# Redesigning a minibinder against a Flavobacteriaceae histidine kinase

Target histidine kinase, possibly a single domain: MEKSKIKPEQEKKVELLYAESQNWKSSLYLVIDEVTFIDNLLNSYVFEPNTPNLFERLQKYQAQIKKNKERKNIVLDSIDKHQKDLGGMLECTDYACDLGYYQKHEAIKAEVVGFLENFQLLKSEIFNYAGGILKKRKP

Starting binder, 73 residues: SDRYEALFELFKEELAEIRAEYKKSKKKSKDVEEVEERFVQRLKRLFSMFKELGGENAEEFEELVREAREEVQ

Structure prediction before any mutation:
């Protein structure tokens, strides 16, 4: 069969999903920036040296940050793969075809949202700890 | 205290990095609006992190961030 005429409605569907997925990538790139800075903070010596278990706590957070970097890359790869496949939605002629693309999209969205929520929890925990050990009184 | 001064310097260094990356990206980008939006978001997140850590010189750091944002104008 000759190439079918691309319908304006299908172009809009693909455009919306692609735009949302680009926003996910933008959010993940901002996380990379924060992760790099938090790593620098954790490797600095701005903390009260007499803090109980300081070295062990910092090592723990550094390991969790490293895991977040690795997880971020996995999520980005999922988005990239989805974006490469999205052009196929232009060829959809029924709702069952559309549904397949929407289901993939929602699965990746769940990965992105879950990652961002976990990162926010880790960041809050780190800053709660770090902020508390900057404020200790002078001996 | 010396610890708060070291923290402030750490944030100033990060601000300088953000500004340098913005200038580089702006020169090479086909989409200046995207680069500017990313820059503004990085500045907002940096200031938010400074406040969350309890930075004592928030007004001084806020002024530095404001000066950086003027580069978009």
């Amino acid at each position: 069969m000759e190439k079918s005429k691309i319908k304006p409605e299908q172009e809009k569907k693909v455009e919306l999903l692609y735009a949302e997925s680009q926003n996910w990538k933008s959010s993940l790139y901002l996380v990379i920036d924060e992760v790099t800075f938090i790593d620098n903070l954790l490797n600095s010596y701005v903390f009260e040296p007499n803090t109980p278990n300081l070295f062990e706590r910092l090592q723990k957070y550094q390991a969790q940050i490293k895991k977040n970097k690795e997880r971020k890359n996995i999520v980005l790869d999922s988005i990239d793969k989805h974006q490469k496949d999205l052009g196929g939605m232009l060829e959809c002629t029924d709702y069952a075809c559309d549904l397949g693309y929407y289901q993939k999209h929602e699965a990746i969205k769940a990965e992105v949202v879950g990652f961002l929520e976990n990162f926010q929890l880790l960041k809050s925990e780190i800053f709660n700890y770090a902020g508390g050990i900057l404020k200790k009184r002078k001996p | 205290s010396d610890r708060y001064e070291a923290l402030f310097e750490l944030f100033k260094e990060e601000l300088a990095e953000i500004r340098a990356e913005y200038k580089k990206s702006k020169k090479k980008s086909k989409d200046v609006e995207e680069v500017e939006e990313r820059f503004v978001q990085r500045l907002k997140r940096l200031f938010s992190m400074f406040k969350e850590l309890g930075g004592e010189n928030a007004e001084e750091f806020e002024e530095l961030v404001r000066e950086a944002r003027e580069e978009v104008q």

The target site is mostly helical. Its hydrophobic patch includes Phe37, Leu41, Phe127 and Leu134, with Leu30 and the acidic Asp33 and Glu34 on one side and a loop bearing Val46 on the other. Binder helices 1 and 2 cover this surface.

All structures and binding outcomes here are computed, with no experimental measurement. Each trial edits the baseline, the best design so far.

## Trial 1

L10M changes a leucine lying against target Phe37 and Leu41, R38M removes a salt bridge to target Asp33, and E52S shortens a neighbor of target Phe127. Predicted binding is about unchanged, and the baseline stays. Met10 additionally reaches target Asn40 and Ser44, while Met38 meets target Ser26 and Leu30, perhaps offsetting the lost bridge.

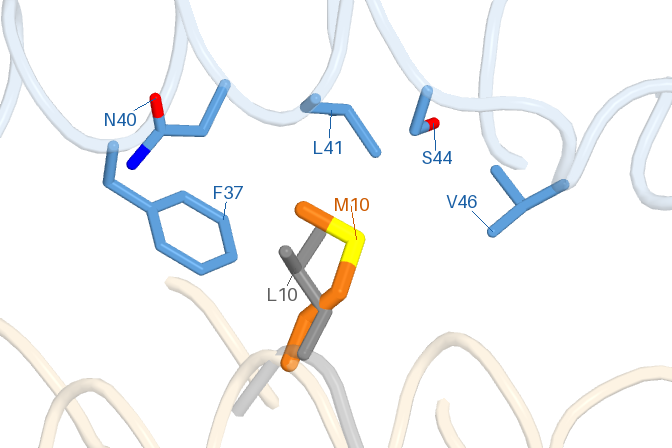
L10M (old side chain gray, new orange) with target Phe37, Asn40, Leu41 and Ser44 (blue). Throughout, dashed lines are the polar contacts of just the one model drawn; only those that persist from model to model count as bonds in the text.

## Trial 2

Y4R, F11A and R42K alter contacts with target Leu134, Phe37 and Asp33, respectively. Predicted affinity falls. Binder Arg4 and Lys42 keep their predecessors' partners, but Ala11 scarcely reaches target Phe37, so lost aromatic packing is a likely cost.

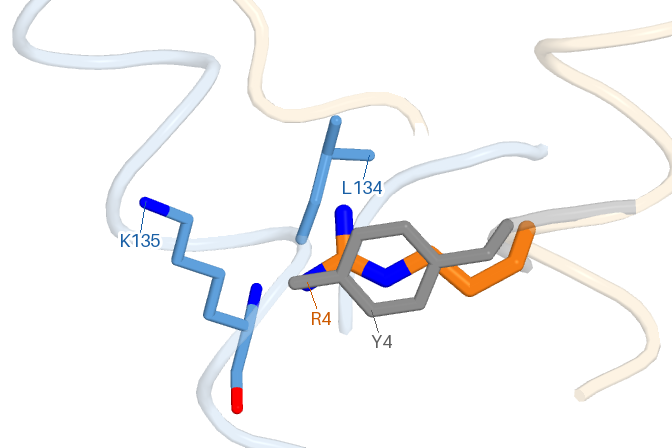
Y4R beside target Leu134 and Lys135.

## Trial 3

E14D and L46Y change two neighbors of target Phe37, while R45A removes a salt bridge to target Glu34. The variant is a poorer predicted binder. Tyr46 retains target Phe37, Asp14 only grazes it, and Ala45 keeps just target Leu30. The two shortened side chains may explain the loss.

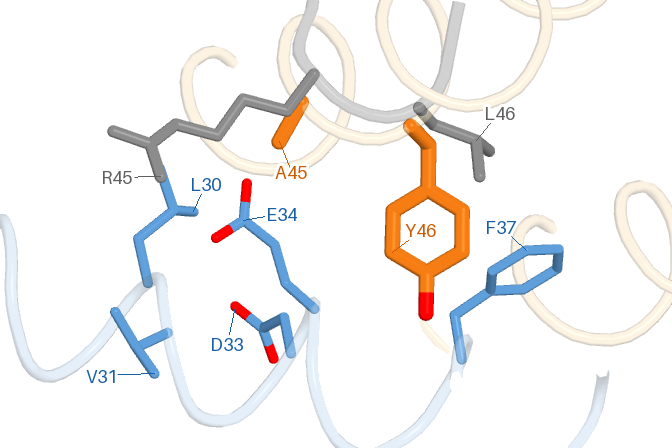
R45A and L46Y with target Leu30, Glu34 and Phe37.

## Trial 4

R3M removes a salt bridge to target Glu48, and F11G and E14D trim residues touching target Phe37. Predicted binding is far weaker. Met3 turns to target Leu134 and Lys135, Asp14 hydrogen-bonds to target Asn40, and Gly11 makes no lasting contact. Uncovering target Phe37 probably hurts, and glycine may also destabilize the helix.

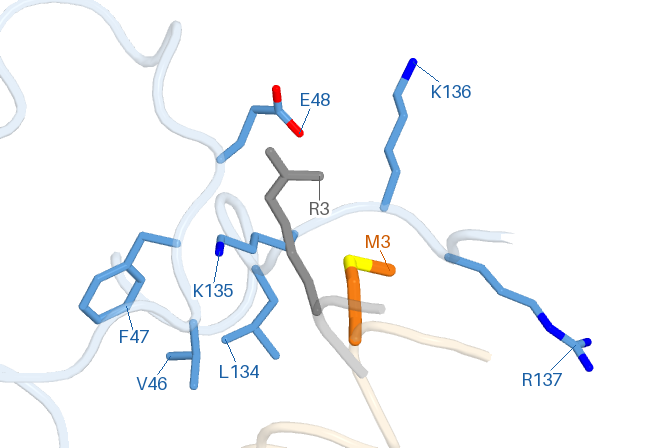
R3M with target Val46, Glu48, Leu134 and Lys135.

## Trial 5

A6K lengthens a residue grazing target Val46, L7F enlarges one on target Leu134, and R45Y replaces the partner of target Glu34. The calculation strongly disfavors the variant and cannot place it reliably. Crowding and the missing charge are possible causes.

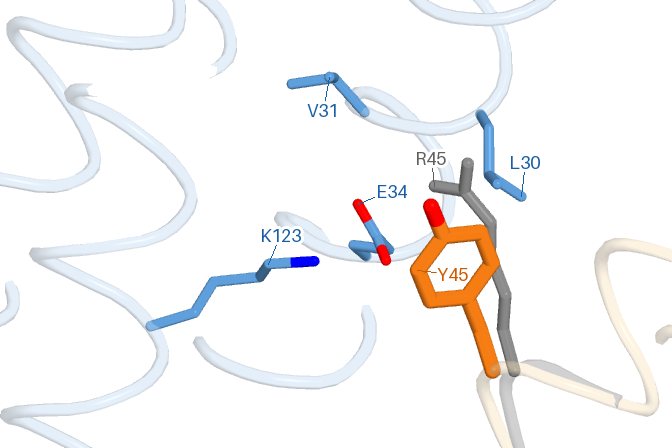
R45Y with target Leu30, Glu34 and Lys123.

## Trial 6

Y4V and L7M change two residues resting on target Leu134, and R38N gives up the bridge to target Asp33. Predicted affinity falls sharply. Met7 keeps its contact, but Val4 and Asn38 only brush the target, and binder Leu10 leaves target Phe37. The interface seems to thin in several places.

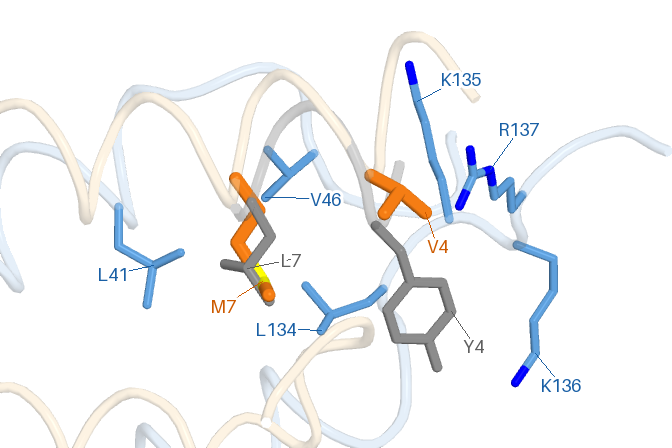
L7M and Y4V near target Leu134 and Lys135.

## Trial 7

R3V, L10I and L53T replace residues contacting target Glu48, Phe37 and Phe127, respectively. The result is a much poorer predicted binder, with an uncertain placement. All three new residues are β-branched, which may weaken the helices.

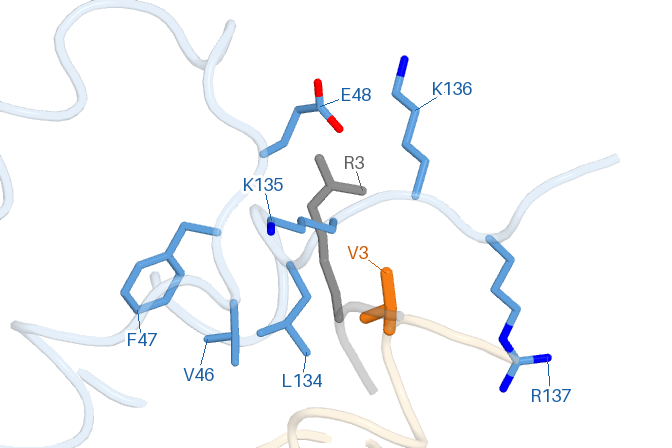
R3V near target Val46, Glu48 and Leu134.

## Trial 8

R3L and R38N remove bridges to target Glu48 and Asp33, while M49R changes a methionine lying across target Glu34, Phe37 and Phe127. Predicted binding is much weaker, and no dependable complex emerges. Burying a charge between aromatic rings is one plausible penalty.

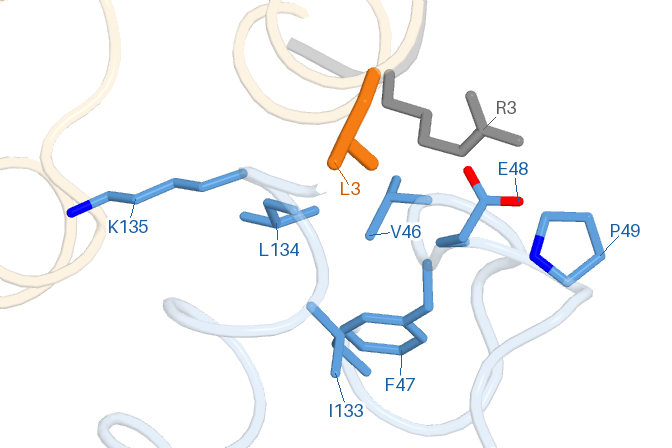
R3L, superimposed on the earlier design's pose, near target Val46 and Glu48.

## Trial 9

R3K and R38F replace the arginines paired with target Glu48 and Asp33, and E14Q neutralizes a residue on target Phe37. Predicted affinity rises, and all three edits enter the baseline. Gln14 hydrogen-bonds to the backbone of target Asp33 and Phe37, Phe38 covers target Tyr29 and Leu30, and Lys3 makes only glancing contacts. An amide probably suits this acidic neighborhood, and the ring adds hydrophobic packing, though neither effect is isolated.

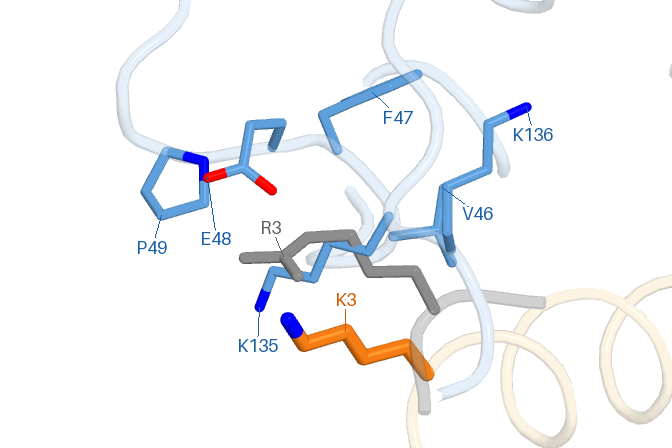
R3K with target Val46, Glu48, Lys135 and Lys136.

## Trial 10

L10V changes a residue now on target Asn40, F11L one on target Phe37, and L53M one on target Phe37 and Phe127. The calculation strongly disfavors the set. All three still touch target Phe37, and Met53 also reaches target Leu41, Ala130 and Leu134. The contacts do not explain the loss.

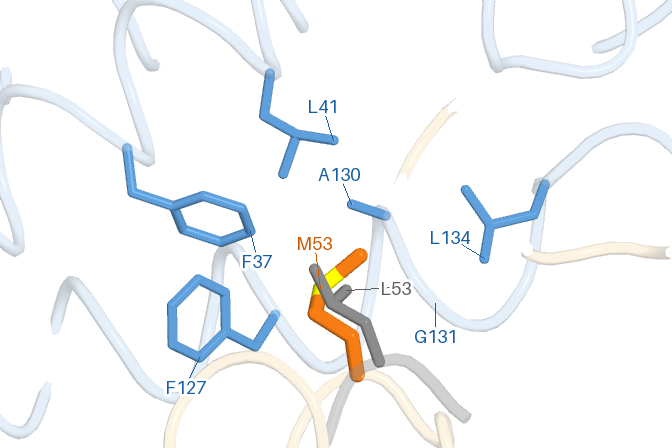
L53M among target Phe37, Leu41, Phe127, Ala130 and Leu134.

## Trial 11

K3W enlarges a lightly engaged residue, Q14P replaces the amide bonded to the target backbone, and N57K alters a loop residue without stable contact. Predicted binding is weaker. Trp3 gains target Leu134 and Lys135, but Pro14 loses the hydrogen bonds and may distort helix 1.

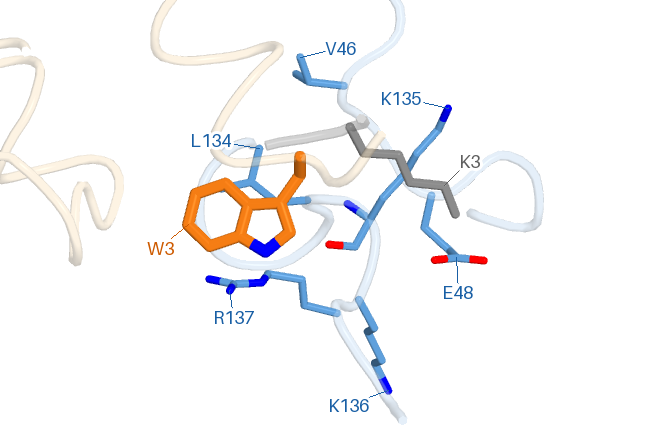
K3W beside target Leu134 and Lys135.

## Trial 12

Y4K and N57Q change residues with no lasting target contact, and A6R extends one grazing target Val46. Predicted affinity holds roughly level, so the baseline stays. Arg6 lies against target Tyr45 and Val46, and Lys3 pairs with target Glu48. These peripheral contacts may be too exposed to add much.

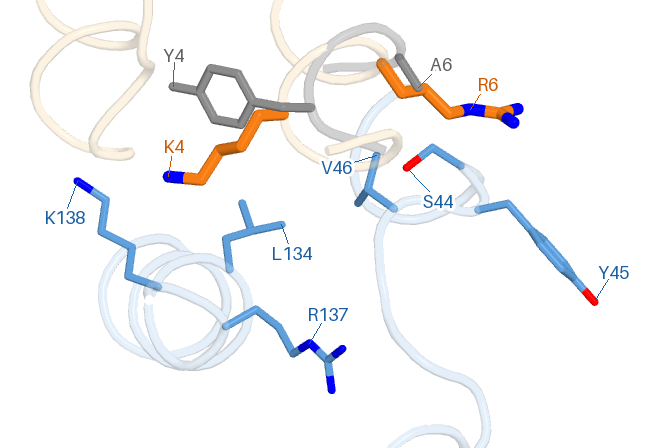
A6R and Y4K with target Tyr45, Val46 and Leu134.

## Trial 13

Y4K and K30S alter residues that do not steadily touch the target, while L7V shortens one skimming target Phe37, Leu41, Val46 and Leu134. The calculation favors this variant, which becomes the baseline. Val7 settles against target Val46 and Leu134, and Lys3 against target Phe47 and Glu48. Valine may fit better, although binder Lys4, lightly engaged, or Ser30, away from the target, could contribute.

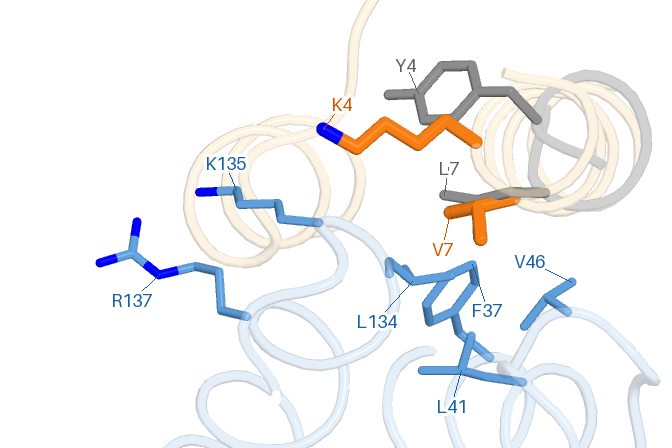
L7V and Y4K with target Val46, Leu134 and Lys135.

## Trial 14

K4G removes a side chain brushing target Leu134, Q41R changes one on target Leu30, and R42V removes a bridge to target Asp33. Predicted affinity falls steeply. Arg41 hydrogen-bonds to target Ser26, and Val42 touches target Asp33 without balancing its charge. The lost bridge and a helical glycine are both plausible costs.

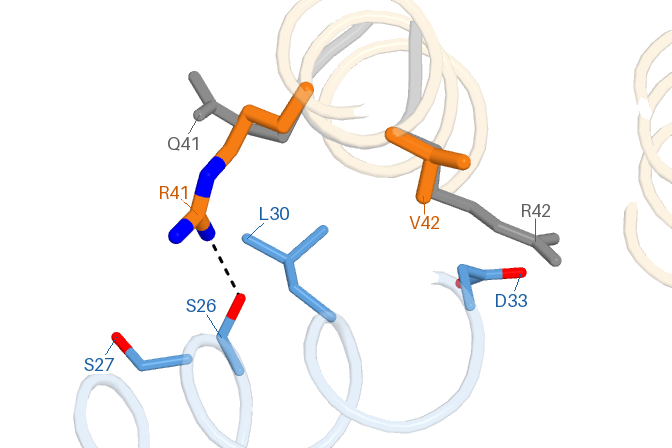
R42V and Q41R with target Ser26, Leu30 and Asp33.

## Trial 15

V7M lengthens the residue on target Val46 and Leu134, Q14V removes hydrogen bonds to the target backbone, and E52S removes a bridge now made to target Lys123. Predicted binding is far weaker, with no reliable arrangement. E52S is tolerated in trial 1, which points tentatively to the other edits, although that baseline lacks this bridge.

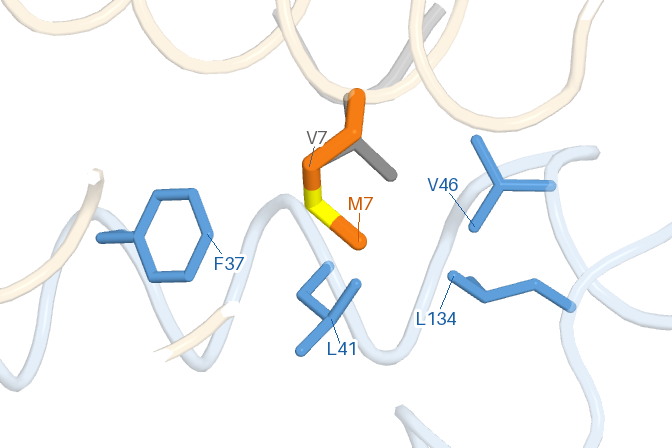
V7M among target Phe37, Leu41, Val46 and Leu134.

## Trial 16

F11Y adds a hydroxyl beside target Phe37, while R45E and E52N replace the partners of target Glu34 and Lys123. This is a much poorer predicted binder. Tyr11 keeps its packing, but both bridges vanish and Glu45 sits near target Glu34, suggesting charge repulsion.

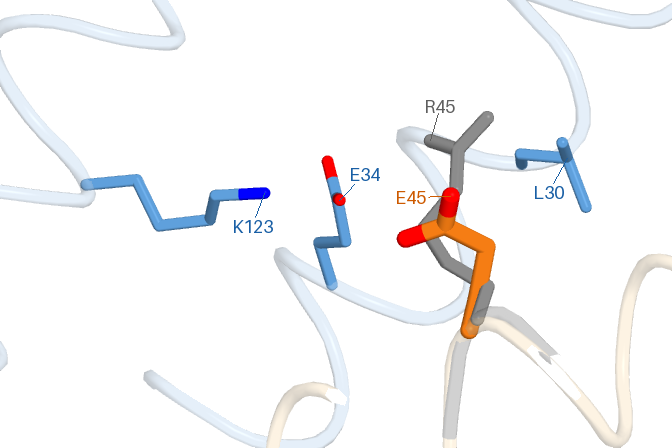
R45E with target Leu30, Glu34 and Lys123.

## Trial 17

R42K and E52D shorten the partners of target Asp33 and Lys123, and M49E changes the residue spanning target Glu34, Phe37 and Phe127. The variant is heavily disfavored by the calculation, and its placement is unresolved. Binder Glu49 is a likely culprit, since a carboxylate suits neither aromatic nor acidic neighbors.

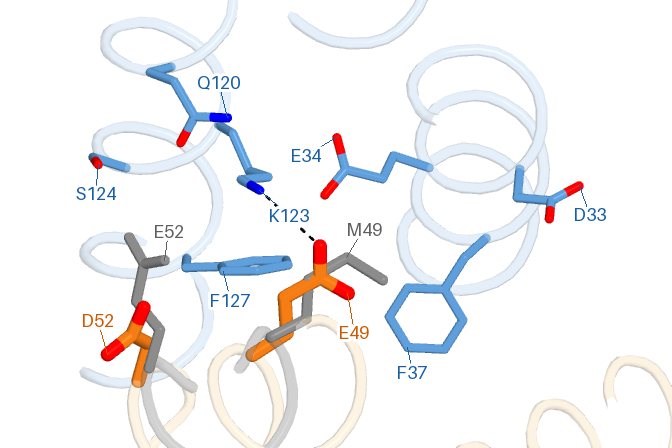
M49E and E52D with target Glu34, Phe37, Lys123 and Phe127.

## Trial 18

A6E extends the residue grazing target Val46, while F47W and A58L enlarge residues in helices 2 and 3 that lack stable target contact. Predicted binding is stronger, and all three edits are kept. Glu6 lies along target Ser44, Tyr45 and Val46, Lys3 gains target Tyr45, and Lys4 gains target Leu134. Loop coverage may help, but similar contacts bring no gain in trial 12, so binder Trp47 and Leu58, still off the interface, may act through the fold.

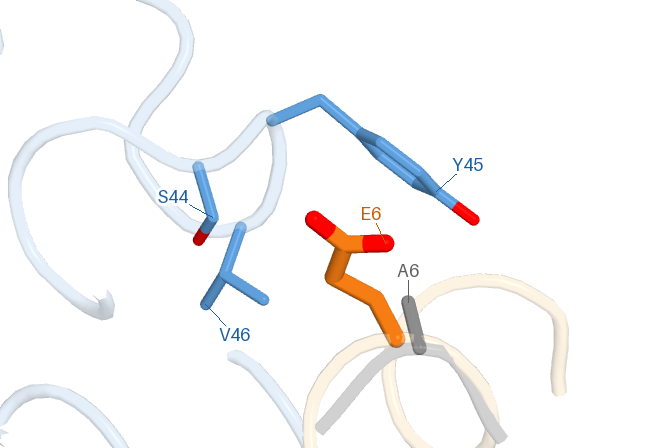
A6E beside target Ser44, Tyr45 and Val46.

## Trial 19

Q14E charges the residue bonded to the target backbone, and M49Q and L53F alter two residues on target Phe37 and Phe127. Predicted affinity falls greatly. Glu14 loses the hydrogen bonds and lies near target Asp33, Phe53 loses target Phe37, and Gln49 keeps its target neighbors but is more polar. Repulsion and poorer hydrophobic packing probably combine.

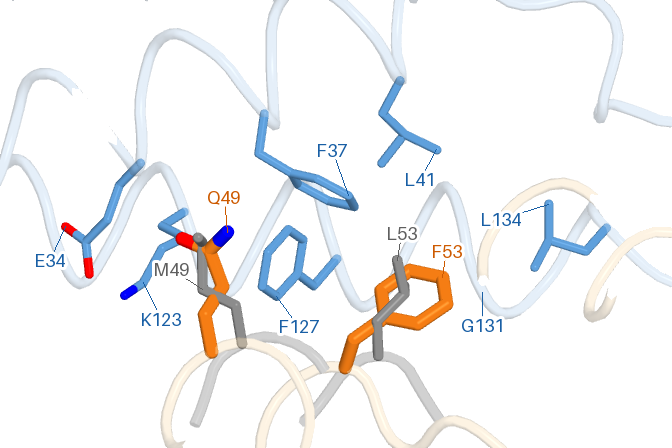
L53F and M49Q with target Glu34, Phe37, Phe127 and Leu134.

## What the target wants

The best design comes from trial 18 and is a far better predicted binder than the start. It carries R3K, Y4K, A6E, L7V, E14Q, K30S, R38F, F47W and A58L.

Final sequence: SDKKEEVFELFKEQLAEIRAEYKKSKKKSSDVEEVEEFFVQRLKRLWSMFKELGGENLEEFEELVREAREEVQ

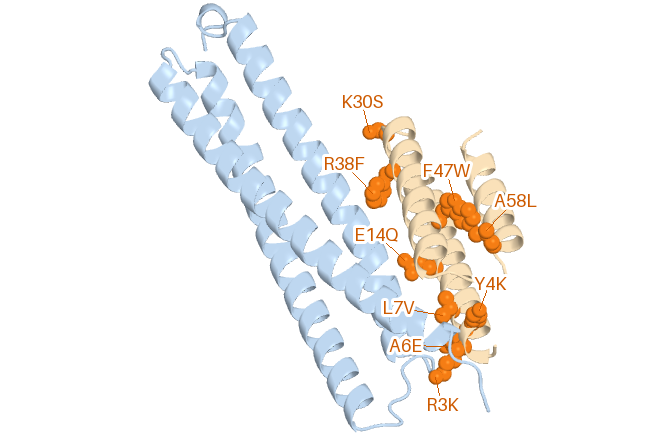
The final complex, with the target pale blue, the binder pale orange and changed side chains as orange spheres.

Because edits come in groups, preferences at single positions are inferences. The predictions favor hydrophobic cover for target Phe37 and Phe127, supplied by binder Leu10, Phe11, Met49 and Leu53. They also favor compact binder Val7 against target Leu134 and aromatic binder Phe38 against target Tyr29 and Leu30.

Around that center, they favor a neutral amide at binder position 14 to hydrogen-bond with the target backbone, and binder Arg42 and Arg45 opposite target Asp33 and Glu34. Binder Glu52 pairs with target Lys123, while peripheral binder positions 4 and 6 accept more varied chemistry.

The predictions argue against charged or polar residues at binder position 49, acids at 14 or 45, longer side chains at 7, and glycine or proline in helix 1. Even conservative replacements of binder Phe11 and Leu53 occur only in disfavored variants, suggesting that shape matters there as well as hydrophobicity.